Researcher: The binder covers a stretch of β-sheet, a neighbouring loop and one face of a helix on an EF-hand domain-containing protein from Pseudoalteromonas.

Target: MHNFISGLLMAAGLSLSSAAHAHLMVAEQGTLNFDESGAYLVVAIDPSSFPKADTDKNGQLSVEEFKQAHNTLFKAIQTQVFMTQGETQKYIEGLMLSPQTAHHGDQGEIDQIVVMGKFVGVDHQQGLQFHNGLYGKNNEKQLAMRAKYKRLGLTQRFTLTAKQPTAKVF

Starting binder: MKPFIDMNADEIEDFLSNNLRGYIASAVDGLTDEEIEKKAKEMVEEFSKKFYEKEAKGEDSFDLYLEIQEVMIKLLQ

Predicted complex (target, then binder):
């Protein structure tokens, strides 16, 4: 089952909150790109994935609300998105938050926040795991991840949820 | 660490110089290392200059912050 089916039925047009779920069926997604210096993170996260974000009924945030909430969102990422290497926690550095506006929202409503950052010096051969703690107020979100190490020819896909918020990388 | 939106122009230049190349390389397929380096260098020069100009005028740089983020989003697509 799953709610993927709801997305297809939303194309049929009748489900009440299903159209909102069809937009949210664009699963949050991200990449980890490895080189000798560590890993670079790029992930698109819905504003409603942040418990303290003051989103509207469609899970969107105005540009002005984003400006006011920026530092709160920034700190939420710092604490909820991290790696561990063995027993050592590795924190995100170089963090940038990029608002992405919806085309159909002519008022500049933000429907995703693109998070860019890096994990300096992480090594996939040392028990490396990736963690996300942002799944929305009711734990309803998922995060689809892809890891790449181009020079070594490694790739991996994994999906995180509130019930399984951590995955080994490589 | 300080949020990018709270940085002064010197801090922004240093941040972009240290990070943009890696973000572009992680997001963009089909470019050579030389093309990525050139793009990153051009962006650092262009946006650093704009941030210095805003700072020199005492102007709020939030629109410029959005502009660089919009460029980054396009590269990530």
């Amino acid at each position: 089952m799953h709610n993927f089916i709801s997305g297809l039925l939303m194309a049929a047009g009748l489900s009440l909150s299903s159209a909102a779920h069809a937009h949210l069926m664009v699963a949050e997604q991200g990449t980890l790109n490895f080189d000798e210096s560590g890993a670079y993170l790029v992930v698109a996260i819905d504003p409603s994935s942040f418990p303290k974000a003051d989103t509207d009924k469609n899970g969107q945030l105005s540009v002005e609300e984003f400006k006011q909430a920026h530092n709160t969102l920034f700190k939420a990422i710092q604490t909820q998105v991290f790696m561990t290497q063995g027993e050592t926690q590795k924190y995100i550095e170089g963090l940038m938050l990029s608002p992405q506006t919806a085309h159909h929202g002519d008022q500049g409503e933000i429907d995703q926040i693109v998070v860019m950052g890096k994990f300096v010096g992480v090594d996939h051969q040392q028990g490396l795991q990736f963690h996300n703690g942002l799944y929305g107020k009711n734990n309803e979100k998922q995060l689809a991840m892809r890891a790449k190490y181009k020079r070594l020819g490694l790739t991996q896909r994994f999906t995180l949820t509130a019930k399984q918020p951590t995955a080994k990388v490589f | 660490m300080k949020p990018f939106i709270d940085m002064n122009a010197d801090e922004i230049e240093d941040f972009l110089s240290n990070n943009l190349r890696g973000y572009i390389a992680s997001a963009v397929d089909g470019l050579t290392d030389e093309e990525i380096e050139k793009k990153a260098k051009e962006m650092v020069e262009e946006f650093s200059k704009k941030f210095y100009e805003k700072e020199a005028k005492g102007e709020d740089s939030f629109d410029l912050y959005l502009e660089i983020q919009e460029v980054m989003i396009k590269l990530l697509q």

Modeller: All structures and binding effects here are predicted, not measured. Each variant is compared with the parent, the best binder so far.

Researcher: Take Asp6Leu+Gly22Asn. Binder Asp6, in the N-terminal loop, grazes target Asn71, and Gly22, in helix 1, grazes target Tyr40.

Modeller: This is predicted to be severely damaging, leaving no reliable binding pose. Leucine may suit a polar neighbour poorly, or asparagine may need room that glycine left free.

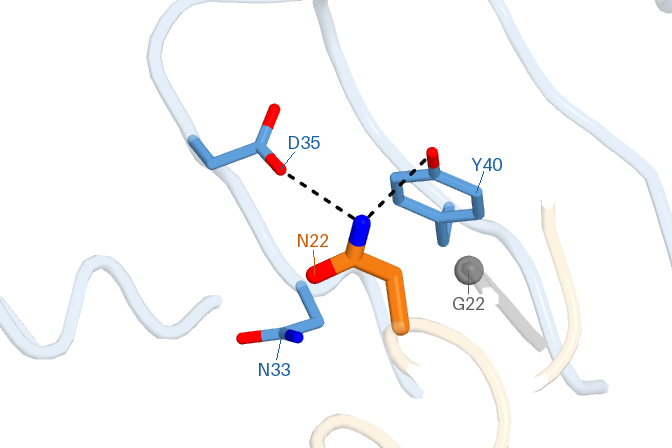
Gly22Asn near target Asn33, Asp35 and Tyr40, with the old side chain gray, the new one orange and target residues blue. Throughout, dashed lines are the polar contacts of just the one model drawn; a bond that most other predictions lack is treated as absent in the text.

Researcher: What about Met1Glu+Asp6Asn? Met1 lies against target Phe74, Gln78 and the loop from Glu93 to Leu95, while Asp6 skims target Asn71.

Modeller: The pair is predicted to be advantageous and becomes the parent. In a shifted pose, Glu1 rests on target Glu93 and hydrogen-bonds to the Gly94 backbone, while Asn6 hydrogen-bonds to target Asn71. Either bond could help anchor the binder's N-terminal loop.

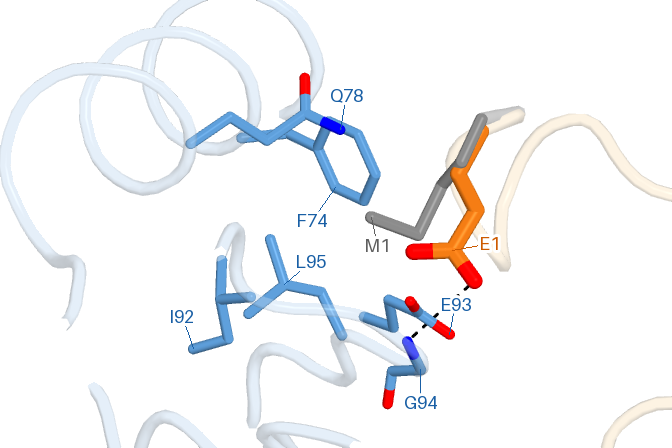
Met1Glu near target Phe74, Gln78, Glu93 and Gly94.

Researcher: And Phe15Tyr+Leu66Ala? Phe15, in helix 1, sits on target Gly94 and Met96; Leu66, in helix 3, covers target Pro99.

Modeller: The prediction is damaging. Tyr15 only brushes the target, Ala66 has no lasting contact, and the binder moves, losing the Glu1 and Asn6 hydrogen bonds. Reduced nonpolar packing at either position may be responsible.

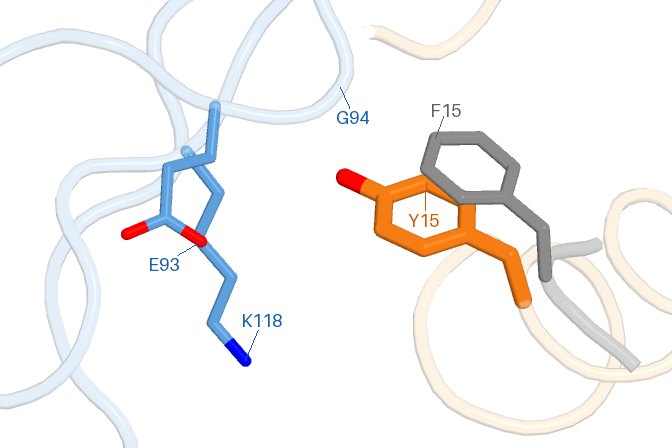
Phe15Tyr near target Glu93, Gly94 and Lys118, with the old binder laid onto the new pose.

Researcher: How does Glu1Arg+Gln69Trp fare? Glu1 holds the target loop, and Gln69, in helix 3, hydrogen-bonds to target Ser98 and the Leu97 backbone.

Modeller: It is predicted to be tolerated, with no clear gain, so the parent stays. Arg1 hardly reaches target Phe74 and Gln78, and Trp69 leans on target Met116. The pose shifts, and new hydrogen bonds from binder Ala25 and Ser26 may offset those lost.

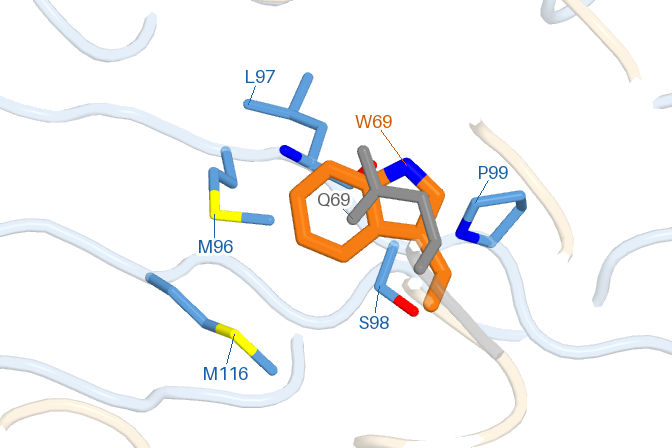
Gln69Trp near target Leu97, Ser98 and Met116.

Researcher: Consider Pro3Leu+Asp29Ile. Pro3 nestles against target Asn71 and Phe74, and Asp29, in the loop after helix 1, forms a salt bridge with target Lys148.

Modeller: Here the change is predicted to be highly damaging, and the binder's placement becomes uncertain. Isoleucine cannot pair with lysine's charge, and leucine lacks proline's rigidity; either loss could matter.

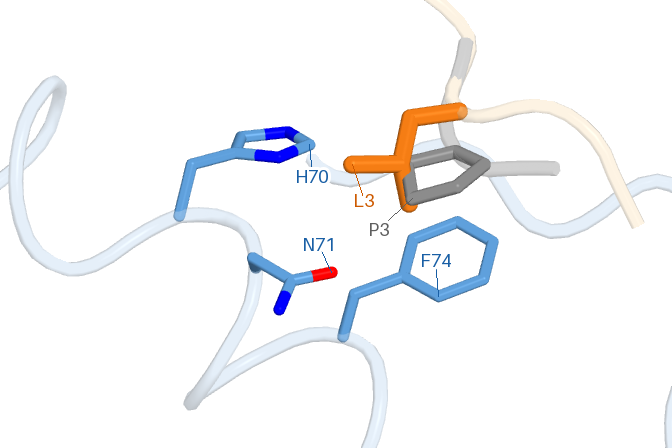
Pro3Leu near target His70, Asn71 and Phe74.

Researcher: What does Asn19Tyr do? Asn19, in helix 1, hydrogen-bonds to target Lys118.

Modeller: It is predicted to be tolerated but does not displace the parent. Tyr19 lies on target Glu93 and Gly94 and hydrogen-bonds to Glu93, apparently an even exchange.

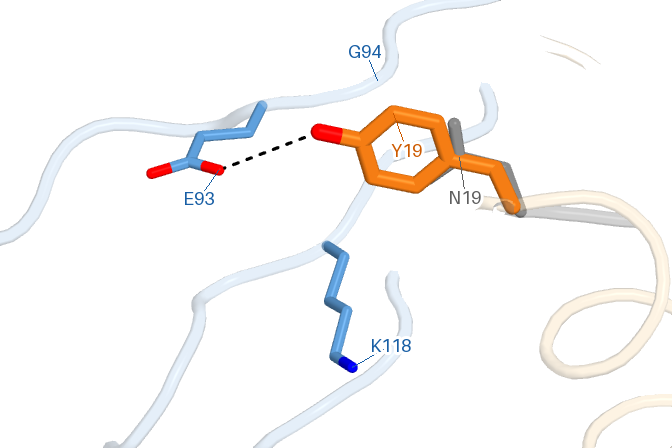
Asn19Tyr near target Glu93, Gly94 and Lys118.

Researcher: And Phe15Tyr+Phe62Trp? Phe15 covers target Gly94 and Met96, while Phe62, in helix 3, meets target Val63 and Lys67.

Modeller: Together they are predicted to be very damaging. Tyr15 keeps its neighbours and hydrogen-bonds to the target's Gly94 backbone, and Trp62 meets target Phe66 and Lys67. However, the binder shifts and its Asp60 loses a salt bridge to target Lys67. The larger side chains may disturb the fit.

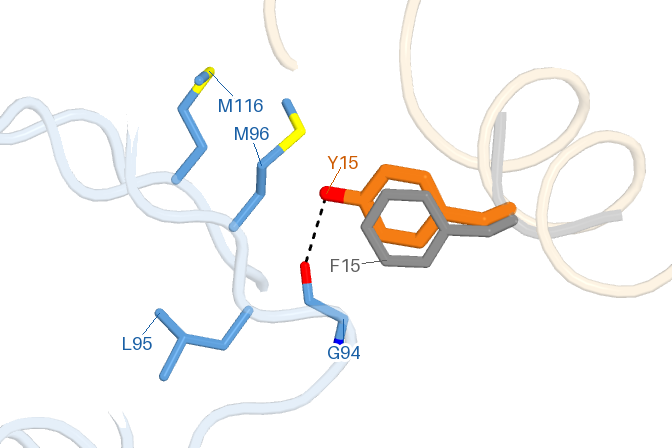
Phe15Tyr near target Gly94 and Met96, with the old binder laid onto the new pose.

Researcher: Take Tyr23Asp+Ile73Glu. Tyr23, in helix 1, contacts target Tyr40, Met96, Met116 and Gly117 and hydrogen-bonds to the Gly94 backbone. Ile73, in helix 3, rests on target Ser98, Gln100 and Val114.

Modeller: This is predicted to be strongly damaging. The pose changes, and both new residues make only glancing contact. Charged side chains probably cannot replace an aromatic ring and a branched hydrocarbon on this largely nonpolar part of the sheet.

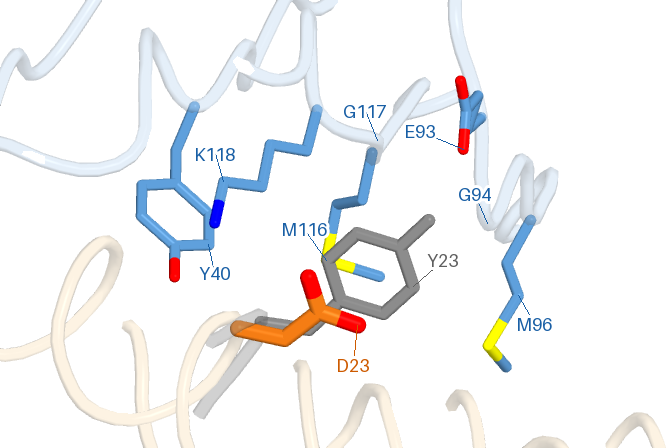
Tyr23Asp near target Tyr40, Gly94, Met96 and Met116.

Researcher: What of Glu53Asp? Glu53, in helix 2, has no persistent contact with the target.

Modeller: The mutation is predicted to be neutral, and the parent stands. Asp53 also stays off the interface and keeps the same charge, which probably explains why little changes.

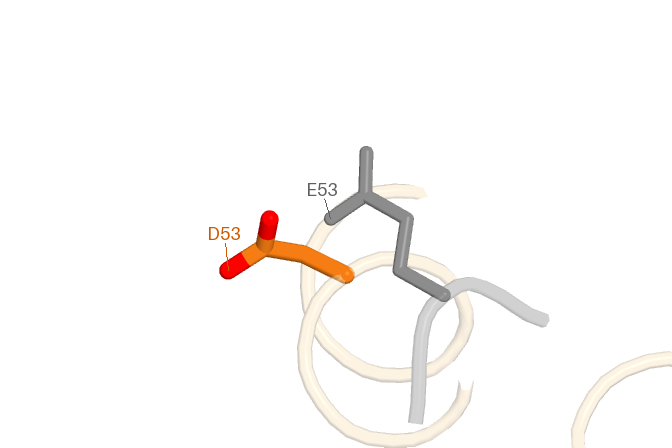
Glu53Asp, with no target residue close enough to draw.

Researcher: How about Phe15Val+Ile73Tyr? Phe15 lies over target Gly94 and Met96, and Ile73 over target Ser98, Gln100 and Val114.

Modeller: The combination is predicted to be severely damaging. Val15 keeps the same neighbours, but Tyr73 retains only target Gln100. As the binder moves, its Asn6 and Asn19 lose their hydrogen bonds and Tyr23 leaves target Tyr40. Tyrosine may be too bulky here, or valine too small to replace Phe15.

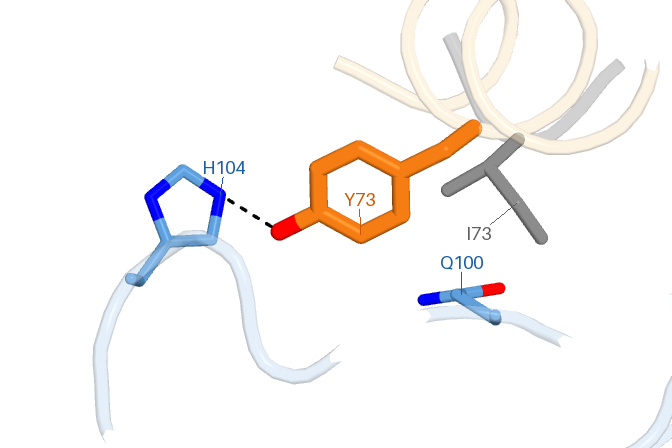
Ile73Tyr near target Gln100 and His104, with the old binder laid onto the new pose.

Researcher: And Ile73Val alone, at that same contact with target Ser98, Gln100 and Val114?

Modeller: That is predicted to be advantageous, giving a new parent. Val73 settles against target Val114 and Met116. A compact nonpolar side chain seems to suit this patch, consistent with the poor showing of the glutamate and tyrosine variants.

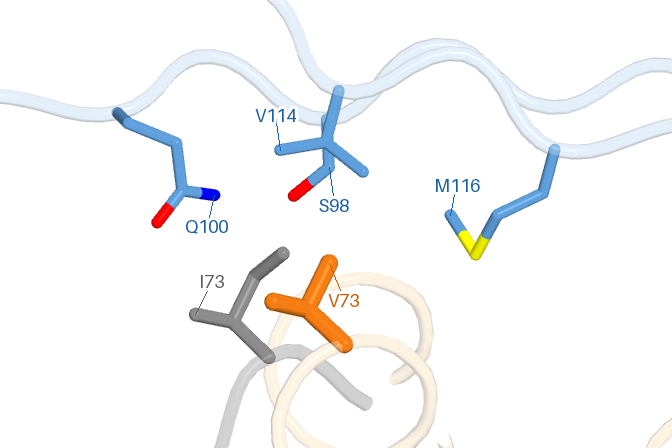
Ile73Val near target Ser98, Gln100, Val114 and Met116.

Researcher: Consider Phe15Ser+Asp29Ala. Phe15 still covers target Gly94 and Met96, and Asp29 now pairs with target Lys150.

Modeller: These are predicted to be highly damaging. Neither new residue holds a contact, the pose shifts, and binder Asn18 and Asn19 lose their hydrogen bonds to target Lys118. Removing nonpolar packing and a salt bridge together probably loosens helix 1.

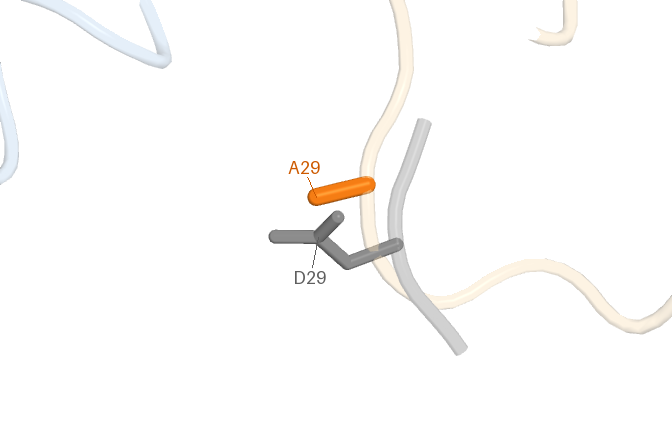
Asp29Ala, with the old binder laid onto the new pose and no target residue close enough to draw.

Researcher: What happens with Ser26Thr+Ala27Gly? Late in helix 1, Ser26 touches target Tyr40, while Ala27 has no stable contact.

Modeller: This variant is predicted to be advantageous and takes over as parent. Thr26 fits against target Asn33, Asp35 and Tyr40, Gly27 grazes Asn33, and the binder's Ala25 backbone gains a hydrogen bond to target Lys150. Threonine's extra methyl may fill space, or glycine may let the helix end adjust.

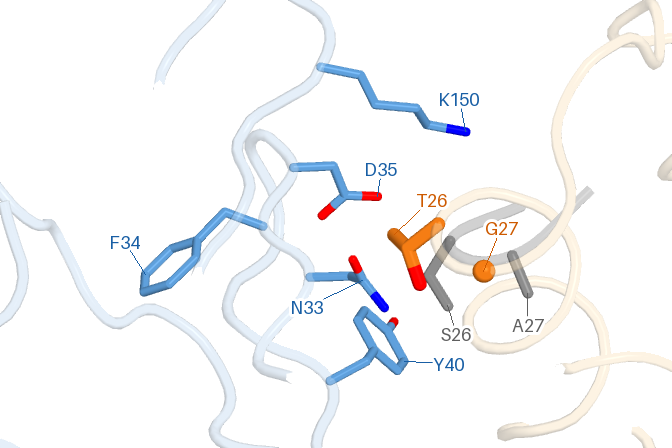
Ser26Thr+Ala27Gly near target Asn33, Asp35, Tyr40 and Lys150.

Researcher: And Ile12Ala+Asn19Tyr? Ile12, in helix 1, makes no regular target contact, and Asn19 hydrogen-bonds to target Lys118.

Modeller: The pair is predicted to be tolerated, leaving the parent in place. Ala12 stays clear of the target, and Tyr19 lies against target Gly94 and Lys118. Again, the ring's packing seems to make up for the lost hydrogen bond.

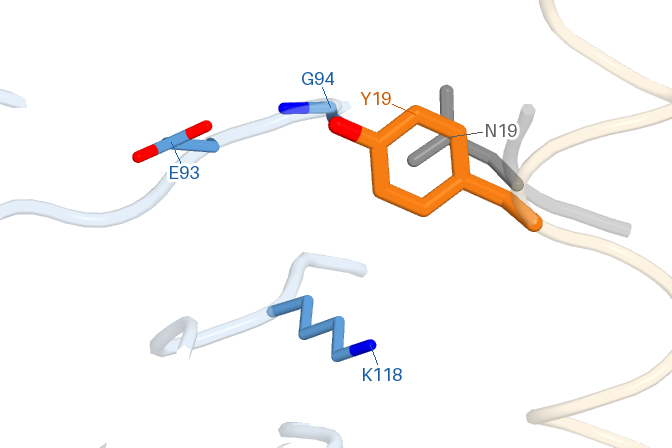
Asn19Tyr near target Glu93, Gly94 and Lys118.

Researcher: What about Lys2Leu+Ile5Ala? In the N-terminal loop, Lys2 skims target Phe74 and Ile5 presses on target His70.

Modeller: The prediction is severely damaging, with no dependable pose. Alanine may be too short to cover His70, though losing the lysine could also contribute.

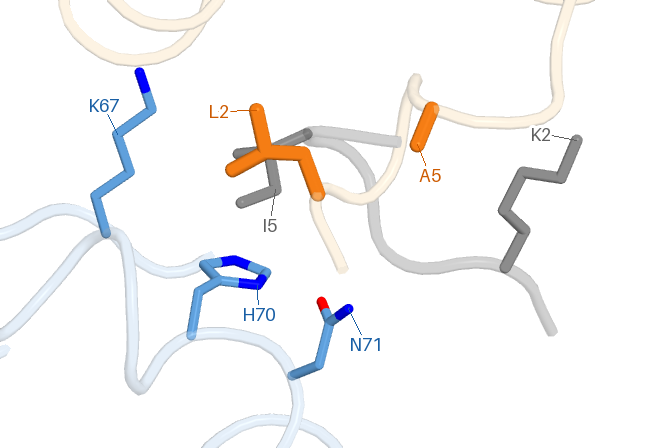
Lys2Leu+Ile5Ala near target Lys67, His70 and Asn71.

Researcher: Which design is best overall?

Modeller: The one carrying Met1Glu+Asp6Asn+Ser26Thr+Ala27Gly+Ile73Val. It is predicted to be far better than the start, with a confidently modelled interface.

Final binder: EKPFINMNADEIEDFLSNNLRGYIATGVDGLTDEEIEKKAKEMVEEFSKKFYEKEAKGEDSFDLYLEIQEVMVKLLQ

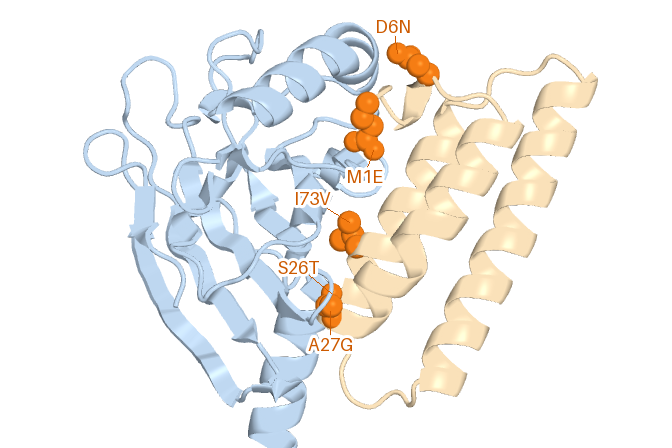
The final complex, with the target pale blue, the binder pale orange and side chains that differ from the start as orange spheres.

Researcher: What does this target want from a binder?

Modeller: The predictions favor nonpolar cover for the target's Met96, Val114, Met116 and Pro99, supplied by binder Phe15, Tyr23, Leu66 and a compact Val73. Along the target helix, they favor keeping binder Pro3, Ile5 and Phe62.

Around that core they favor polar partners: binder Glu1 for the target's Gly94 backbone, Asn6 for target Asn71, and acidic residues at binder positions 29 and 60 for target Lys150 and Lys67. Binder Thr26, accompanied by Gly27, suits target Asn33, Asp35 and Tyr40, while binder position 19 accepts asparagine or tyrosine.

They argue against replacing binder Phe15 or Asp29, putting acids at 23 or 73, enlarging 62 or 73, and trimming Ile5 or Leu66. Each of those warnings comes from paired mutations, so the cost of any one change remains uncertain.